User: What is the target, and where is the site? The sequences are these.

Target: MPNHKSAEKRERQNKIRNAVNTSNRTRLRSQIRSLRSVIAAGNASEAQTVLSQTVSIIDKAVQKGVLHRNTAARHKARLTVRVNAIAAK

Starting nanobody: QVQLVESGGGSVQAGGSLRLSCAASGYAGSLYMIGWFRQAPGKEREGVAALYIVFYFLYYADSVKGRFTVSLDNAKNTVYLQMNSLKPEDTALYYCAATNNDDDDFDDLSNYSYWGQGTQVTVSA

Reply: The target is bS20, a protein of the bacterial small ribosomal subunit. The site spans helical residues from T22 to L79, including the loop G65 to H68. Numbering is sequential along each chain, without an antibody scheme. All structures and binding effects here are computed, not measured. Each candidate is compared with the baseline, the best design so far: initially the starting nanobody, which has no reliable pose.

User: Does V54I+F57H strengthen or weaken the complex?

Reply: It greatly strengthens the predicted complex and becomes the baseline. In CDR2, I54 packs against target R25, L28 and R29, and H57 against target H75 and R78. Isoleucine adds nonpolar reach and histidine offers a polar ring, but neither can be credited separately.

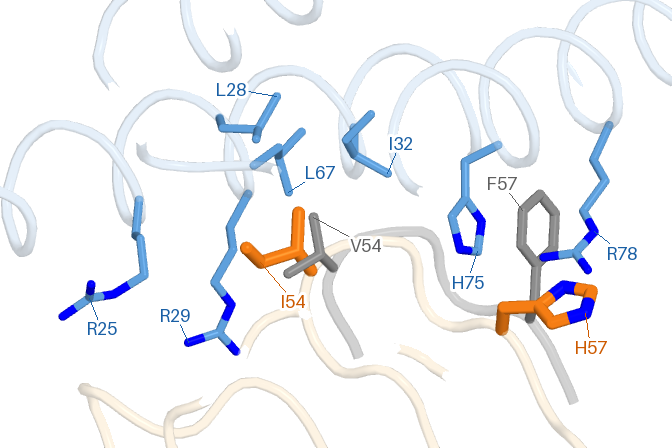
V54I+F57H near target R25, L28, R29, H75 and R78, with old side chains gray, new ones orange and target residues blue. These views use one predicted model apiece and draw its polar contacts as dashes; a bond that most other predictions lack is treated as absent in the text.

User: Does I54G+D108N reduce affinity?

Reply: Yes, predicted affinity falls sharply, so the baseline stays. No reliable pose remains. Glycine removes the side chain lying against target R25, L28 and R29, a likelier cause than changing CDR3's D108, which has no steady contact.

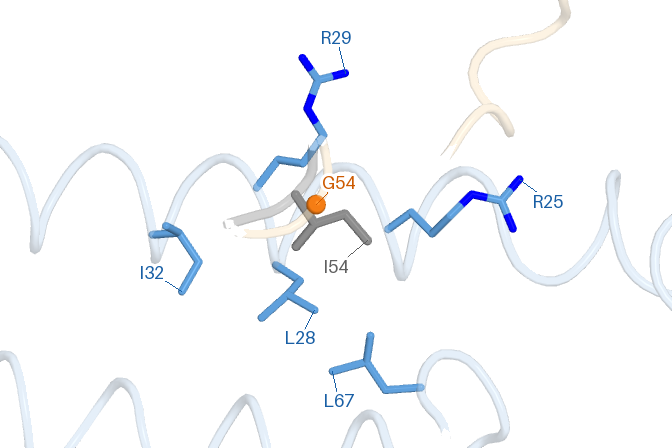
I54G overlaid on the baseline pose, near target R25, L28 and R29.

User: Consider Y52P+N101G+D104V. Does it raise, lower or preserve binding?

Reply: It lowers modelled binding greatly, leaves the pose uncertain and is discarded. In the baseline, Y52 rests on target T71, while D104 in CDR3 forms a salt bridge with target R74 and a hydrogen bond to H75. Valine can make neither bond. N101 has no stable contact, though glycine may loosen its loop.

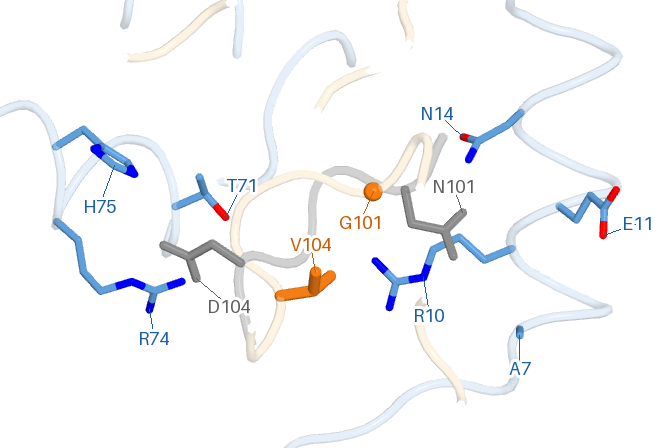
D104V and N101G overlaid on the baseline pose, with target T71, R74 and H75.

User: Does Y52M+I53P+D105G strengthen or weaken the complex?

Reply: The predicted complex is much weaker, with no settled pose, so the baseline holds. The substitutions replace Y52, against target T71, and I53, against target R29; D105 makes no lasting contact. Proline may also distort CDR2.

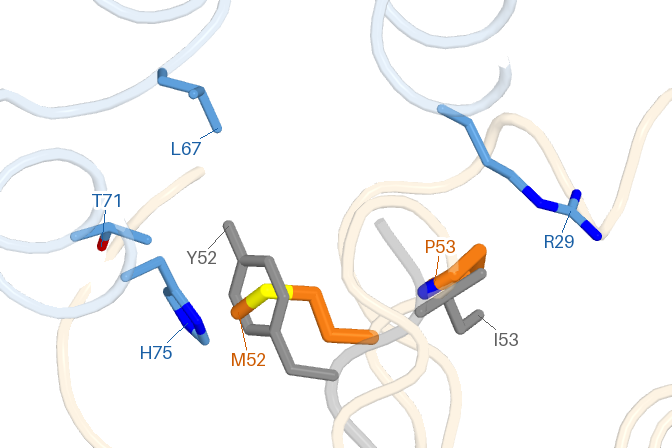
Y52M and I53P near target R29 and T71.

User: Does I54F+N100K+S113N reduce affinity?

Reply: Yes, heavily in the prediction, and it is dropped. The pose becomes unreliable. Of these, only I54 steadily touches the target. Phenylalanine might crowd its place by target L28, or lysine might be repelled by this arginine-rich surface.

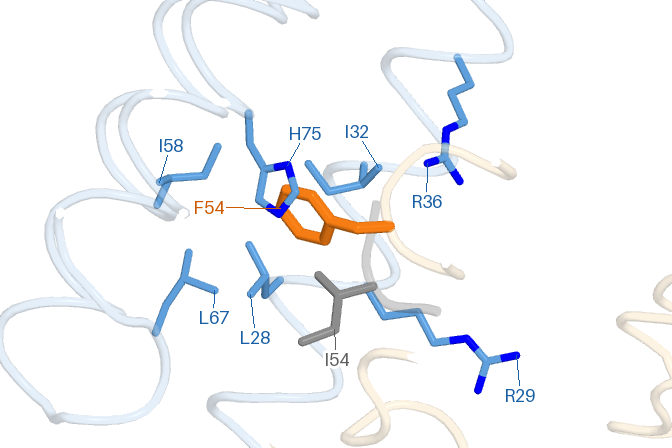
I54F near target L28, R29 and I32.

User: Consider Y32Q+F55H. Does it raise, lower or preserve binding?

Reply: Expected binding is far lower, without a dependable pose, so neither is kept. CDR1's Y32 packs on target R25 and V66 and hydrogen-bonds to the V66 backbone. F55 sits among target I32, I58, L67, H75 and L79, a mostly hydrophobic patch that probably suits histidine less well.

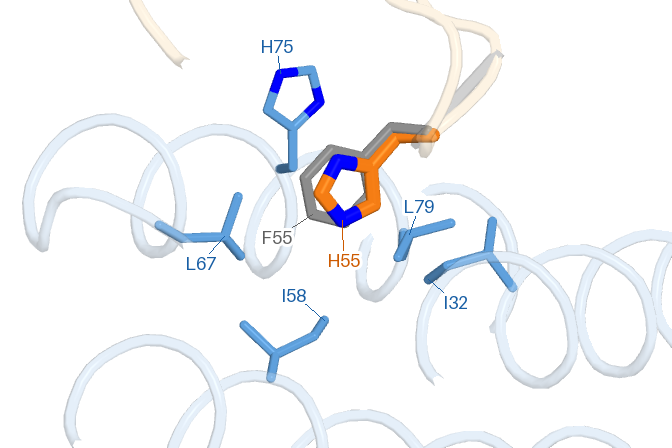
F55H overlaid on the baseline pose, among target I32, I58, L67, H75 and L79.

User: Does D103T+D104Q strengthen or weaken the complex?

Reply: It strengthens the predicted complex and becomes the baseline. Q104 packs against and hydrogen-bonds to target R74, replacing the salt bridge and the bond to target H75. Binder position 103 has no steady contact before or after, so the contacts do not explain the gain.

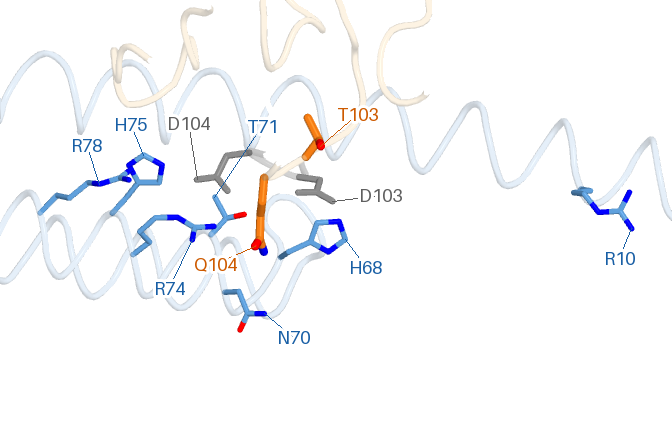
D103T+D104Q near target H68, R74 and H75.

User: Does Y32R+H57Y reduce affinity?

Reply: Yes, computed affinity drops steeply, and the baseline stands. No clear pose emerges. Arginine brings positive charge beside target R25, where Y32 packs, while tyrosine may be too large to reproduce H57's packing and its current hydrogen bond to target R78.

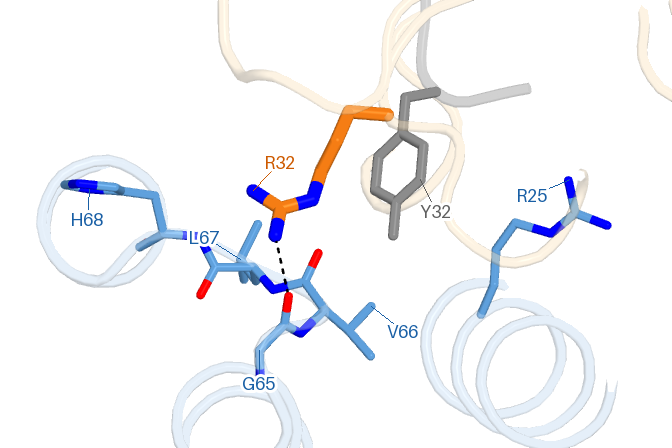
Y32R near target R25 and V66.

User: Consider S30T+F55T+D102Y. Does it raise, lower or preserve binding?

Reply: It lowers predicted binding greatly, unsettles the pose and is set aside. S30 only grazes target R25, but threonine is probably too small to cover F55's hydrophobic patch. Tyrosine also replaces D102, which packs on target L67, H68 and T71 and hydrogen-bonds to H68.

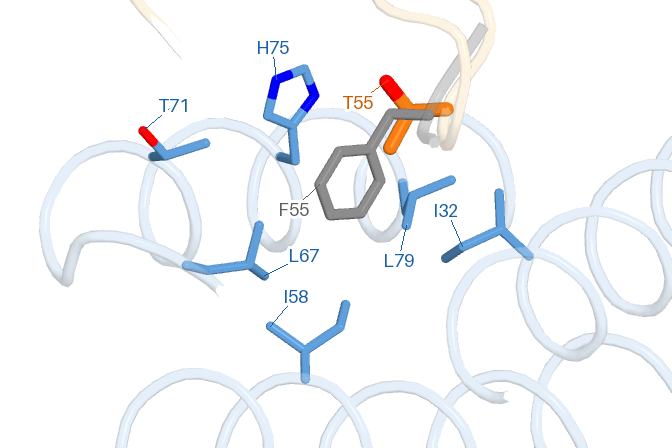
F55T overlaid on the baseline pose, among target I32, I58, L67 and L79.

User: Does I54D+F55H strengthen or weaken the complex?

Reply: The modelled complex is far weaker and has no trustworthy pose, so the baseline remains. Both substitutions put polar groups where nonpolar ones pack: I54 on target R25 and L28, and F55 in the hydrophobic patch. Burying them is probably costly.

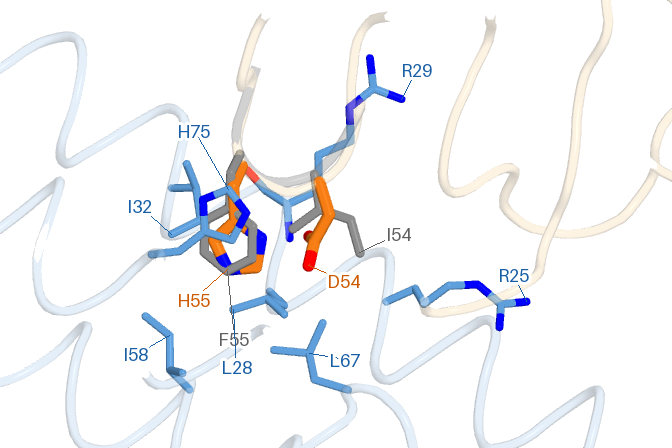
I54D+F55H overlaid on the baseline pose, near target R25, L28, I32 and L67.

User: Does S30G+H57D reduce affinity?

Reply: Yes, predicted affinity is much reduced, the pose is uncertain, and neither carries forward. S30 hardly meets the target, so suspicion falls on losing the H57 ring from against target H75 and R78.

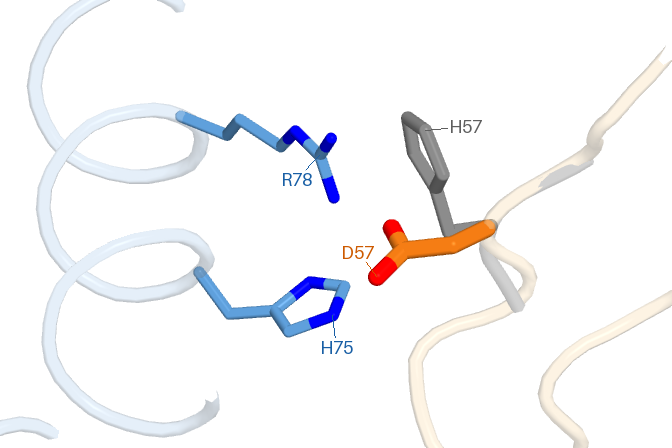
H57D overlaid on the baseline pose, beside target H75 and R78.

User: Consider Y32V+H57E+D102Y. Does it raise, lower or preserve binding?

Reply: Computed binding falls a long way, with no firm pose, and the baseline is unchanged. Valine cannot make Y32's bond to the target V66 backbone, glutamate lacks H57's ring, and tyrosine adds bulk by target H68. Any could be responsible.

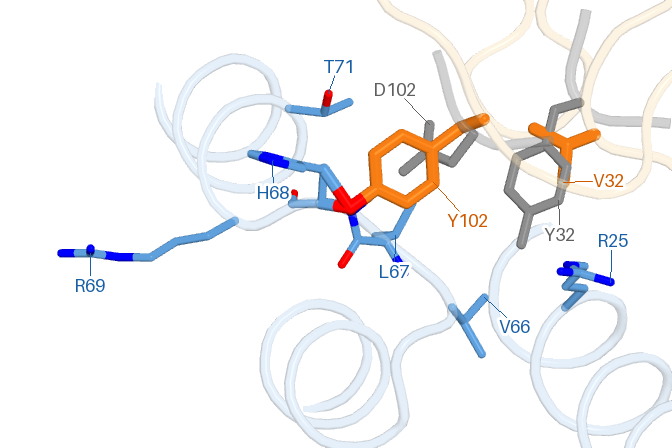
Y32V and D102Y near target R25, V66, L67 and H68.

User: Does Q104D strengthen or weaken the complex?

Reply: It strengthens the predicted complex and becomes the baseline. Where glutamine hydrogen-bonds to target R74, the restored aspartate forms salt bridges with R74 and R78 and a hydrogen bond to H75, probably explaining the gain. Binder Y52 shifts from target T71 to H75. This also suggests that D103T, which remains, drives the gain from D103T+D104Q.

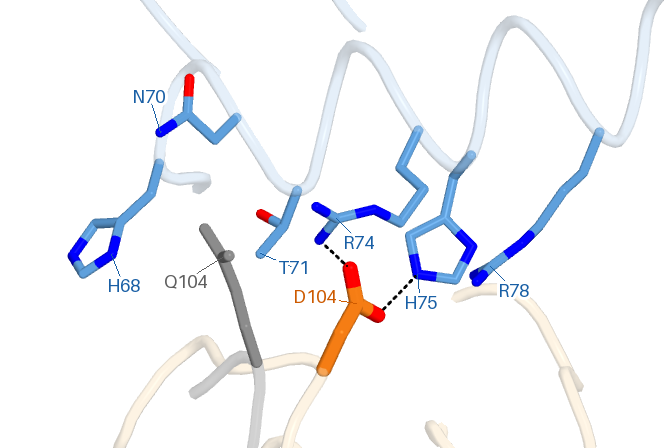
Q104D beside target R74, H75 and R78.

User: Does G29D+N100L+D102T reduce affinity?

Reply: No, it raises predicted affinity, and all three join the baseline. D29 in CDR1 hydrogen-bonds through its backbone to target R25, which glycine only brushes. L100, like the asparagine, has no steady contact. T102 keeps packing on target L67 and a bond to the H68 backbone, but loses aspartate's other contacts with H68 and T71.

Elsewhere, binder Y52 moves from target H75 to L67 and T71, and binder Y59 gains a bond to H75. Binder Y32 loses a bond to target R25, and D104 its packing on target R74. No single substitution can take the credit.

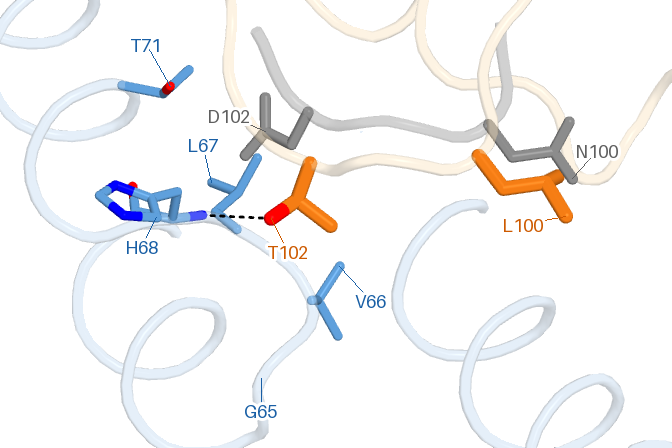
N100L and D102T near target L67, H68 and T71.

User: Consider H57D alone. Does it raise, lower or preserve binding?

Reply: It lowers predicted binding greatly and is not kept. This substitution alone leaves no reliable pose. Although an acid might seem suited to target R78, the position apparently needs histidine's compact ring, which both packs on target H75 and R78 and hydrogen-bonds to R78.

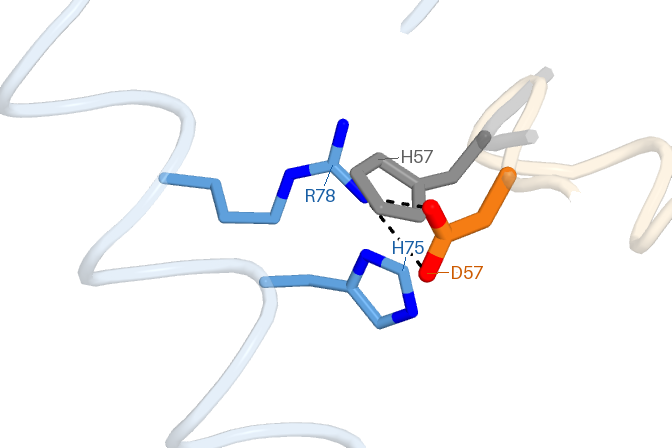
H57D beside target H75 and R78.

User: Does D104E strengthen or weaken the complex?

Reply: It weakens the modelled complex greatly, so D104 stays. Glutamate keeps the salt bridges to target R74 and R78 and the bond to H75, but loses aspartate's hydrogen bonds to T71. Binder Y59 loses its bonds to target H75 and R78, and Y52 its packing on target L67, though binder S30 gains a bond to target T22. The extra methylene seems to shift the surrounding fit.

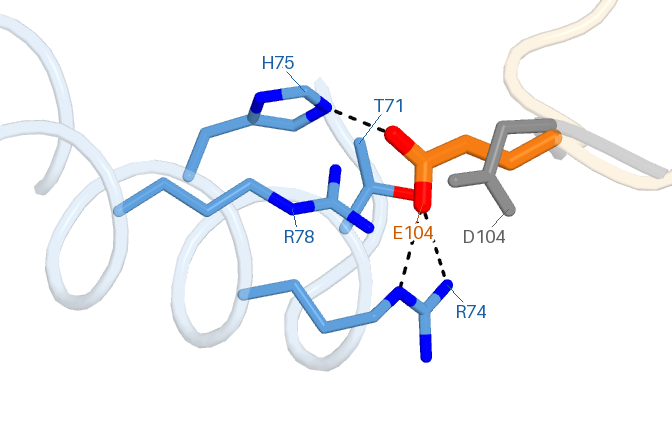
D104E with the baseline overlaid on the new pose, near target T71, R74, H75 and R78.

User: Does Y32F+I54F+H57D reduce affinity?

Reply: Yes, expected affinity drops sharply, no pose is dependable, and the baseline holds. Y32F removes a hydroxyl by target V66, and I54F adds bulk by target R25 and L28. H57D could account for the loss alone, so this says little about the others.

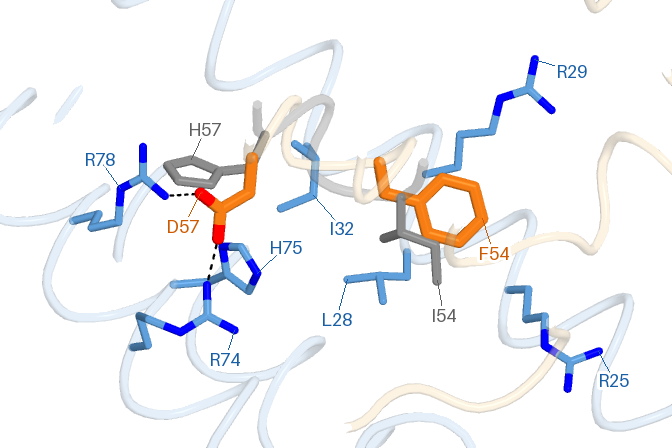
I54F and H57D near target R25, L28, H75 and R78.

User: Consider Y32F alone. Does it raise, lower or preserve binding?

Reply: It lowers predicted binding greatly, so Y32 stays. Phenylalanine still packs on target R25 and V66, but the hydrogen bond to the V66 backbone disappears, as does binder Y59's packing on target R78. The hydroxyl appears to be an important anchor.

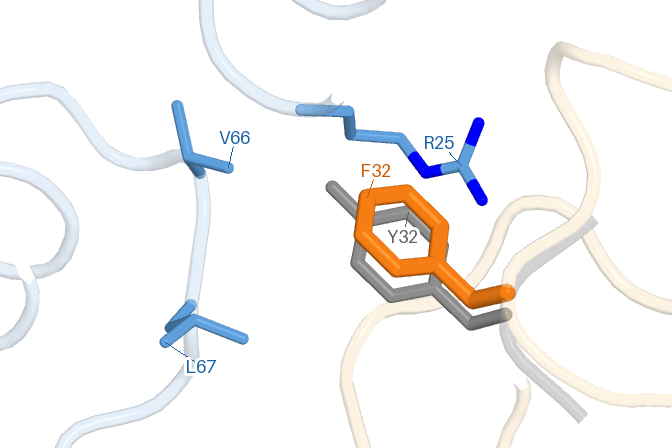
Y32F near target R25, V66 and L67.

User: Which design is best overall?

Reply: The one carrying G29D+V54I+F57H+N100L+D102T+D103T. Its predicted binding is far better than the start's, and its interface is confidently modelled.

Final nanobody: QVQLVESGGGSVQAGGSLRLSCAASGYADSLYMIGWFRQAPGKEREGVAALYIIFYHLYYADSVKGRFTVSLDNAKNTVYLQMNSLKPEDTALYYCAATLNTTDDFDDLSNYSYWGQGTQVTVSA

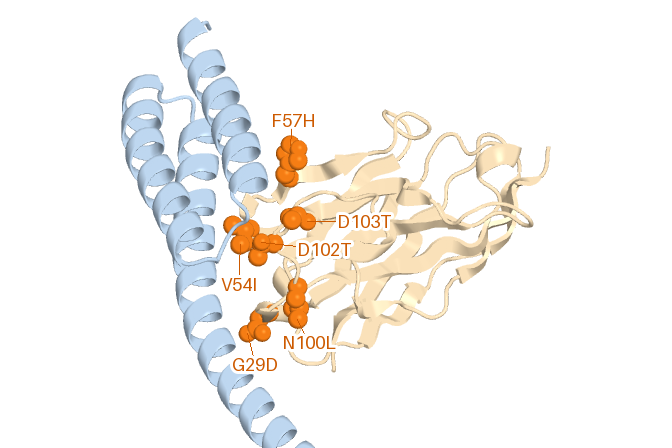
The whole final complex, with the target pale blue, the binder pale orange and side chains that differ from the start as orange spheres.

User: What does this target want from a binder?

Reply: The predictions favor a hydrophobic core ringed by well-placed polar groups. Binder F55 covers the patch around target I32, I58, L67 and L79, with aliphatic I54 against target R25 and L28, and Y52 against target L67 and T71. Those preferences rest on combined substitutions.

Single substitutions give firmer support to tyrosine at binder position 32, bonding to the target V66 backbone; histidine at 57, against target H75 and R78; and the short acid aspartate at 104, bridging target R74 and R78. Around them, binder D29 meets target R25, Y56 meets R36, Y59 meets H75 and R78, framework N74 meets R29, and T102 and T103 meet H68.

The predictions argue against removing Y32's hydroxyl, lengthening or neutralizing D104, and probably against shrinking the core residues or making them polar. They also disfavor an acid at binder position 57: even on this positively charged target, negative charge appears to help only where its shape fits.